Biochemist: The target is an Impact N-terminal domain-containing protein from Mycoplasmatota.

Target sequence: MDELIIKKSRFISFVYLIKSKEHIKKVIDTLWLEHKKARHICYAFNFIDENGIINAGFNDDGEPKNTAGKAIYDIILLKKMSNVLVVTIRYFGGILLGAGGLIKAYRKSSSNAINSFIERG

Starting minibinder: PDLSDPQYRAFVLVHGRMAHERSPDQPRTWRFERRIVDPAAASGGRGRVVETIQATFTPEELAAVLPRLEAQQ

Co-folded model of the target and the binder:
């Protein structure tokens, strides 16, 4: 589990193979129970469901609009990942990063996690 | 389909191009959603869906849309 620290904020990202919104809900609910002190649990996903419909989306979870979940989603698209959920958990460190800094942190944390996921194969 | 949302445009471009190249004669259905914290939502909701876009493109519609989206990049 890799941790990115920027201005005392901690960013921890996870990658999951998924095939349904129900699975996404279970993952996110579990992460909130495990990370009760997290400030934000942001995520993005795409998958093809059992009916062949392509589902995609993201969640900024209280971060400024289009700074967190959107950043993760952009990385999923860039790396052409399919049937994945990428979650980034943030613990606020007391120093504001600004919108540009937040975007950069979410992109970096999610990119590192995806690279590690691909390496484990 | 409403392509005014930049995130939806990006989604359609990436997945539509791949789907069109692999199976150009098949219609495709996409479901895209965006979740944010909604001030009206009950506390503890962890964000809720504020926008859902679902669209089905015929092969002809997709072939017409993709070049327009690529030109807007």
């Amino acid at each position: 589990m890799d941790e990115l620290i920027i201005k005392k904020s901690r960013f921890i990202s996870f990658v999951y193979l998924i095939k349904s919104k129900e699975h996404i809900k279970k993952v996110i609910d579990t992460l909130w129970l495990e990370h009760k002190k997290a400030r934000h649990i942001c995520y993005a996903f795409n998958f093809i469901d059992e009916n062949g419909i392509i589902n995609a989306g993201f969640n900024d979870d209280g971060e400024p609009k289009n700074t967190a979940g959107k950043a993760i989603y952009d990385i999923i698209l860039l790396k052409k990942m399919s049937n994945v959920l990428v979650v980034t958990i943030r613990y606020f460190g007391g120093i504001l990063l600004g919108a540009g800094g937040l975007i950069k942190a979410y992109r970096k944390s999610s990119s590192n996690a995806i690279n590690s996921f691909i390496e484990r194969g | 389909p409403d392509l005014s949302d930049p995130q939806y445009r990006a989604f359609v471009l990436v997945h539509g191009r791949m789907a069109h190249e692999r199976s150009p004669d098949q219609p495709r259905t996409w479901r895209f959603e965006r979740r944010i914290v909604d001030p009206a939502a009950a506390s503890g909701g962890r964000g809720r869906v504020v926008e859902t876009i679902q669209a089905t493109f015929t092969p002809e519609e997709l072939a017409a849309v993709l070049p327009r989206l690529e030109a807007q990049q």

All structures and binding changes here are computed predictions rather than laboratory measurements.

What does the first step, Arg34Met in the binder, do?

Structural biologist: It gives a predicted loss. The first strand gives up a positive charge, but neither version is placed reliably on the target, so contacts cannot say why.

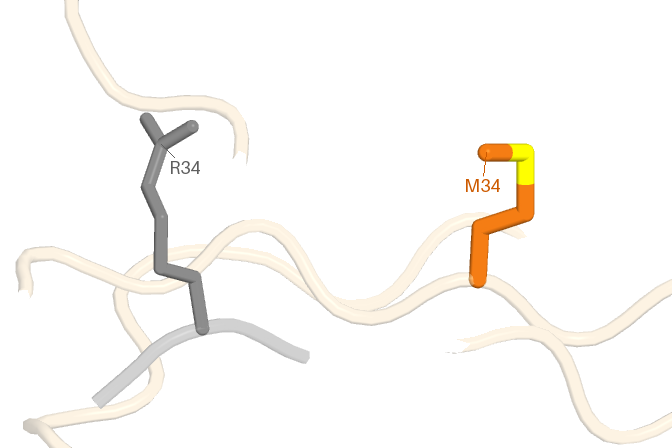
Arg34Met, old binder overlaid on the new pose, with the old side chain gray and the new orange; target residues, blue in close-ups, are too distant to appear. Dashes in these pictures mark polar contacts in a single prediction; some don't hold up in repeat predictions, and the text doesn't count them.

Biochemist: And Phe11Asp, in the first helix?

Structural biologist: That is computed to be unfavorable. An acid replaces an aromatic ring, with no dependable pose to interpret. The starting design remains the parent.

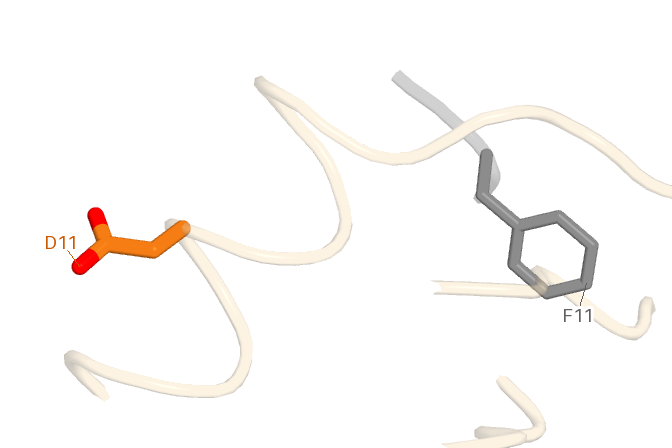
Phe11Asp, old binder overlaid on the new pose, with no target residue nearby.

Biochemist: What about His15Arg, a turn further along?

Structural biologist: The calculation disfavors it. The side chain becomes long and positive, and the binder's placement stays uncertain.

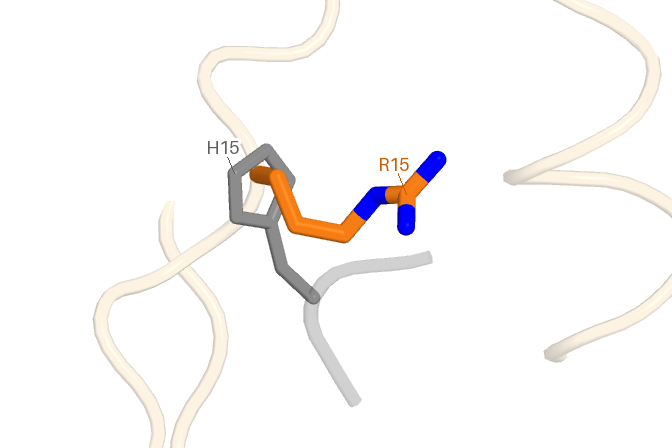
His15Arg in overlay, with no target residue in range.

Biochemist: How does Arg31Lys/Arg34Ile fare?

Structural biologist: The pair is a predicted loss. One strand edit keeps its charge and the other turns hydrophobic, but I can neither separate their effects nor trust the pose.

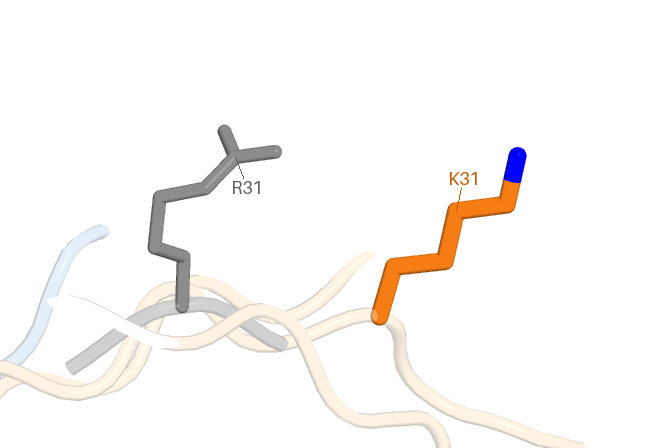
Arg31Lys in overlay, with no target residue close enough to draw.

Biochemist: And His15Trp/Glu33Asp?

Structural biologist: Also disfavored by the calculation. The helix gets a larger ring and the strand a shorter acid. Without a settled binding mode, the cause is unclear.

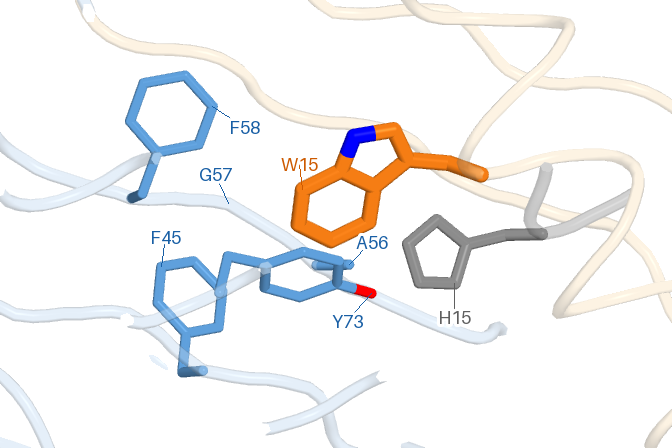
His15Trp in overlay, with target Phe45, Ala56, Gly57, Phe58 and Tyr73.

Biochemist: What about His15Leu?

Structural biologist: That is a predicted gain, and it becomes the parent. Leu15 has no consistent target contact yet, so contacts don't explain it. Leucine suits helices and may steady this one, although arginine suits them too and lost. A moderately sized hydrophobic side chain may be what matters.

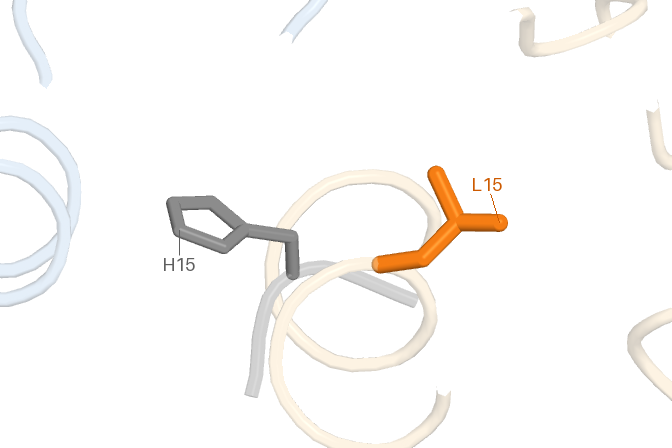
His15Leu in overlay, with no target residue nearby.

Biochemist: What does Arg35Glu/Ile36Thr do on that parent?

Structural biologist: It is computed to be favorable, and both edits carry forward. Arg35 had a backbone hydrogen bond with target Phe58. Glu35 keeps it, adds another with Asp60, and both touches and hydrogen-bonds to Asn59. Ile36 had no lasting partner, whereas Thr36 rests against target Phe58 and Lys65.

The binder also shifts. Its Gln7 reaches target Phe58 and Lys70, and its Phe11 meets Ile54, while its Met18 leaves Tyr73 and Leu77 and its Arg22 loses a bond to the Met81 backbone. Longer strand pairing may explain the gain, but neither edit can be credited alone.

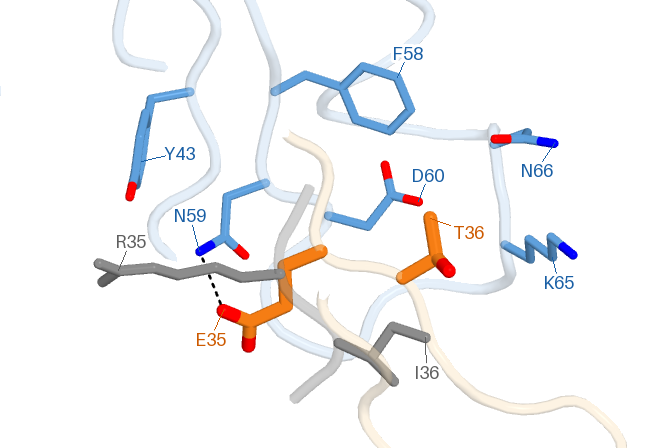
Arg35Glu/Ile36Thr with target Tyr43, Phe58, Asn59, Asp60, Lys65 and Asn66.

Biochemist: And Arg28Leu, at the other end of that strand?

Structural biologist: A large predicted loss. Arg28 lay against target Ile54 and hydrogen-bonded to the Gly52 backbone. Leucine's side chain cannot make that bond, which may contribute, and the variant has no reliable placement.

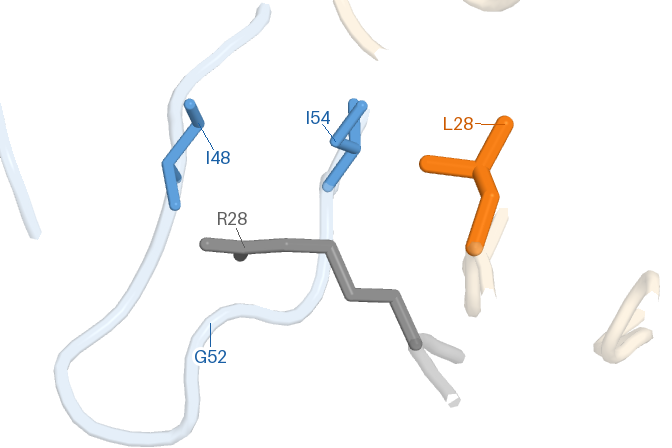
Arg28Leu with target Ile48, Gly52 and Ile54.

Biochemist: How about Met18Phe, in the first helix?

Structural biologist: The calculation strongly disfavors it. Met18 touched target Lys80, and with phenylalanine the pose becomes uncertain. Perhaps a rigid ring fits poorly where a flexible chain could adapt.

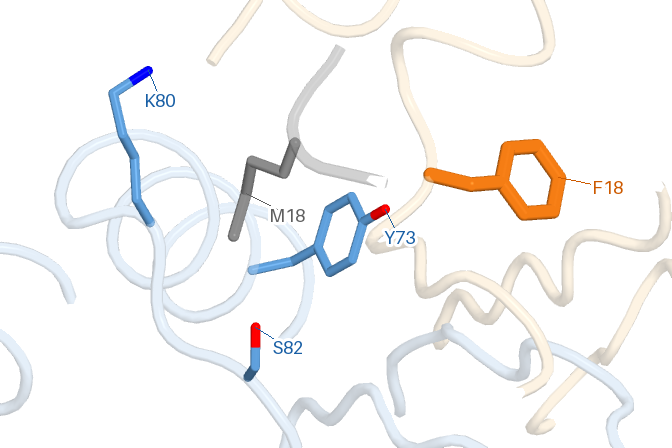
Met18Phe overlaid on the parent's pose, with target Tyr73, Lys80 and Ser82.

Biochemist: What happens with Glu35Ile?

Structural biologist: It is computed to be very unfavorable. Glu35 paired with the backbone of target Phe58 and Asp60 and bonded to Asn59, while the variant has no convincing pose. Isoleucine generally suits strands, so I infer that glutamate's polar chemistry matters more here than strand preference.

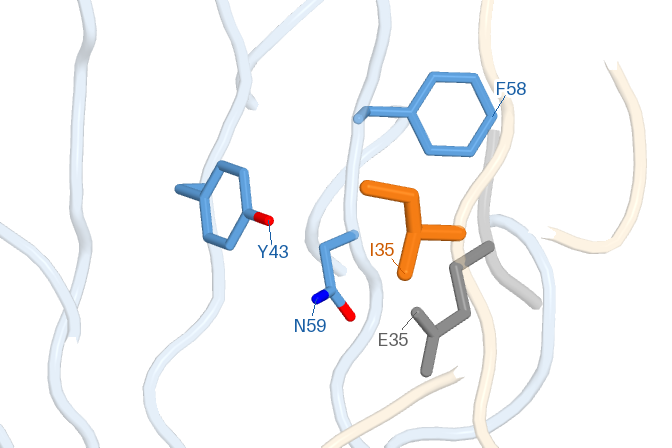
Glu35Ile with target Tyr43, Phe58 and Asn59.

Biochemist: And Ala10Leu/Glu33Trp?

Structural biologist: Together they give a large predicted loss. Binder Glu33 had a salt bridge with target Lys21 and backbone bonds with Ala56 and Phe58. Trp33 lies against Lys21, Phe45 and Asn55 and bonds to Asn55, but of the old bonds keeps only the one to Ala56. Helix position 10 goes from grazing target Leu77 to grazing Asn66.

The binder moves, pulling its Gln7 off target Phe58 and Lys70 and taking its Phe11 from Ile54 to Phe58. New contacts, including a salt bridge from binder Arg31 to target Asp49, apparently fail to compensate. Either edit could be responsible.

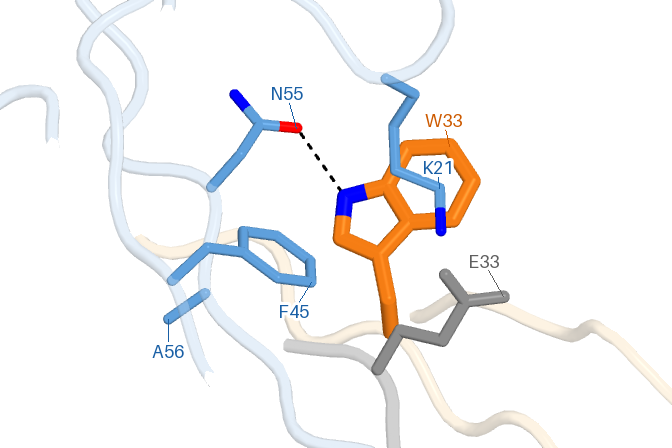
Glu33Trp with target Lys21, Phe45, Asn55 and Ala56.

Biochemist: What about Trp30Phe, in the first strand?

Structural biologist: It is strongly favored by the calculation and becomes the parent. Both rings sit against target Ile54. Elsewhere, the backbone of binder Gln7 gains a hydrogen bond to target Tyr73, while binder Arg28 loses its bond to Gly52, so that bond seems dispensable here. The smaller ring may let the binder seat better, though the contacts hardly explain so large a change.

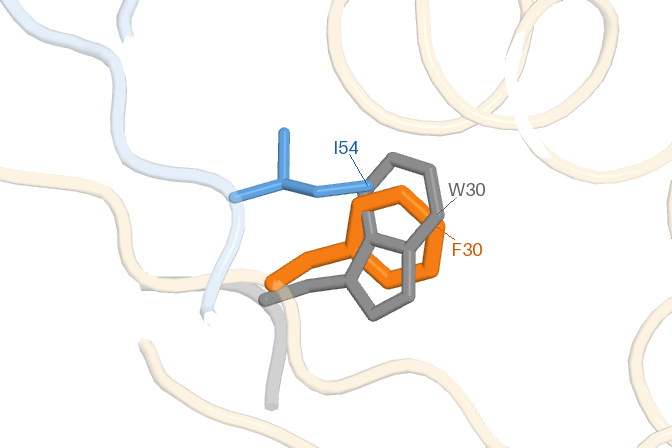
Trp30Phe with target Ile54.

Biochemist: And Phe30Met at the same position?

Structural biologist: That step is computed to be about neutral, so the parent keeps Phe30. Methionine also leans on target Ile54. This suggests the position needs a hydrophobic group less bulky than tryptophan, aromatic or not.

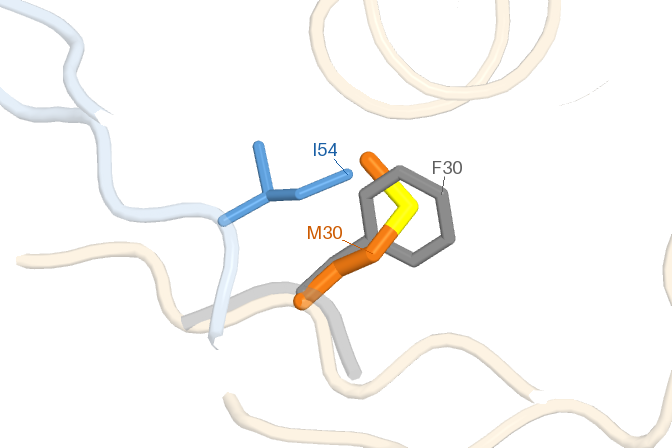
Phe30Met with target Ile54.

Biochemist: How does Gln7Leu/Thr29Lys fare?

Structural biologist: The predicted loss is large. Binder Gln7 touched target Phe58 and Lys70 and hydrogen-bonded to Asn66 and, through its backbone, Tyr73. Leu7 touches Phe58, Lys70 and Tyr73 but makes neither bond, and binder Thr36 slips off Phe58. Lys29 keeps threonine's contact with target Ile53 and its backbone pairing with Ile54. The missing bonds point toward position 7, but the added charge at 29 could also matter.

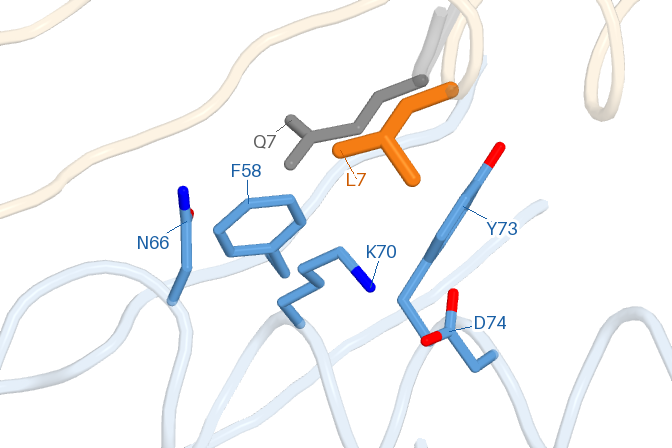
Gln7Leu with target Phe58, Asn66, Lys70, Tyr73 and Asp74.

Biochemist: What does Glu33Phe do?

Structural biologist: It is heavily disfavored by the calculation. Like tryptophan, the ring meets target Lys21, Phe45 and Asn55 while giving up the salt bridge and the Phe58 backbone bond. Binder Glu35 now bridges to Lys21 and bonds to Tyr43, and binder Val37 meets Asp61. However, Glu35 loses its pairing with target Asp60, and binder Arg34 and Thr36 leave Phe58. Glutamate at 33 probably helps keep this whole stretch aligned.

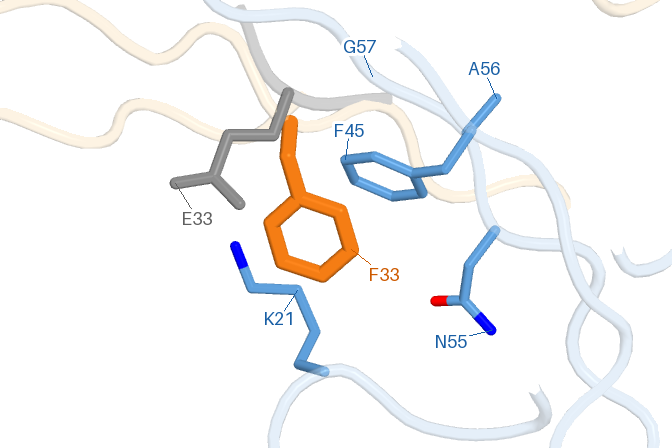
Glu33Phe with target Lys21, Phe45, Asn55, Ala56 and Gly57.

Biochemist: And Pro67Ala, in the second helix?

Structural biologist: There is essentially no predicted change, and the parent stays. Alanine usually suits a helix better, but neither residue keeps contact with the target.

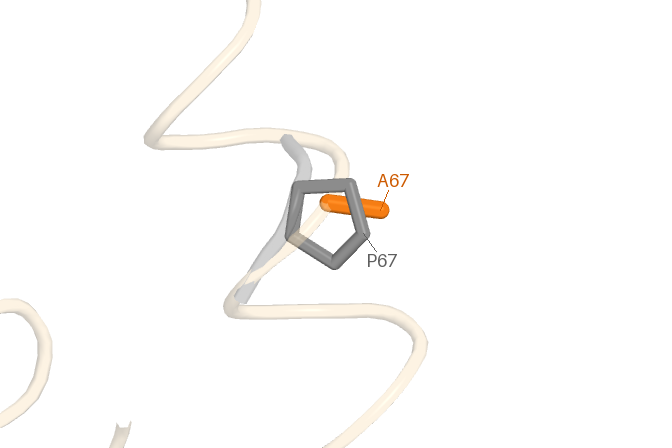
Pro67Ala, with no target residue in range.

Biochemist: Which design ranks best overall?

Structural biologist: The one carrying His15Leu/Trp30Phe/Arg35Glu/Ile36Thr, a large predicted gain over the start, with a confidently modelled interface.

Its sequence: PDLSDPQYRAFVLVLGRMAHERSPDQPRTFRFERETVDPAAASGGRGRVVETIQATFTPEELAAVLPRLEAQQ

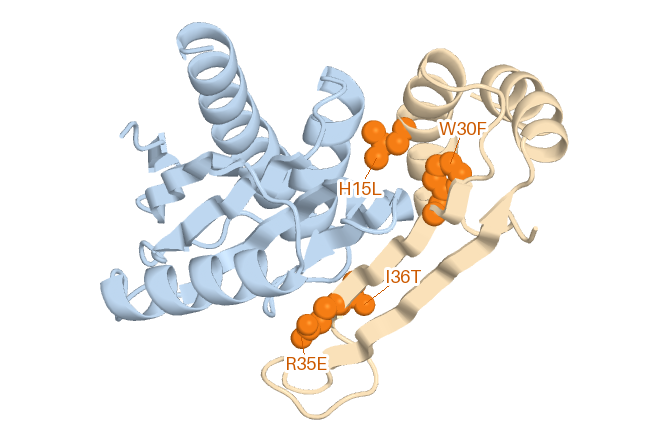
The final complex, target pale blue and binder pale orange, with side chains that differ from the start as orange spheres.

Biochemist: So what does this target want from a binder?

Structural biologist: The predictions favor a strand whose backbone, at positions 29, 31, 33 and 35, pairs with target Ile54, Ala56, Phe58 and Asp60. They prefer glutamate at 33 for target Lys21, glutamate at 35 for Asn59, and phenylalanine or methionine at 30 for Ile54. Binder Phe32, Arg34 and Thr36 gather around target Phe58, and binder Arg48 forms a salt bridge with Asp61, though positions 32 and 48 were never varied.

The first helix adds a hydrophobic face, with binder Phe11 against target residues 54 to 56, Val14 against Leu77, and Leu15 now against Asn46 and Ile54. Polar Gln7 bonds to target Asn66 and Tyr73.

The calculation disfavors aromatic rings at 33, tryptophan at 30, phenylalanine at 18, and hydrophobic replacements for Arg28 or Glu35. In the starting design, it also disfavors aspartate at 11, arginine at 15 and methionine at 34. Extra hydrophobic contact appears to be a poor trade when it costs strand pairing or hydrogen bonds.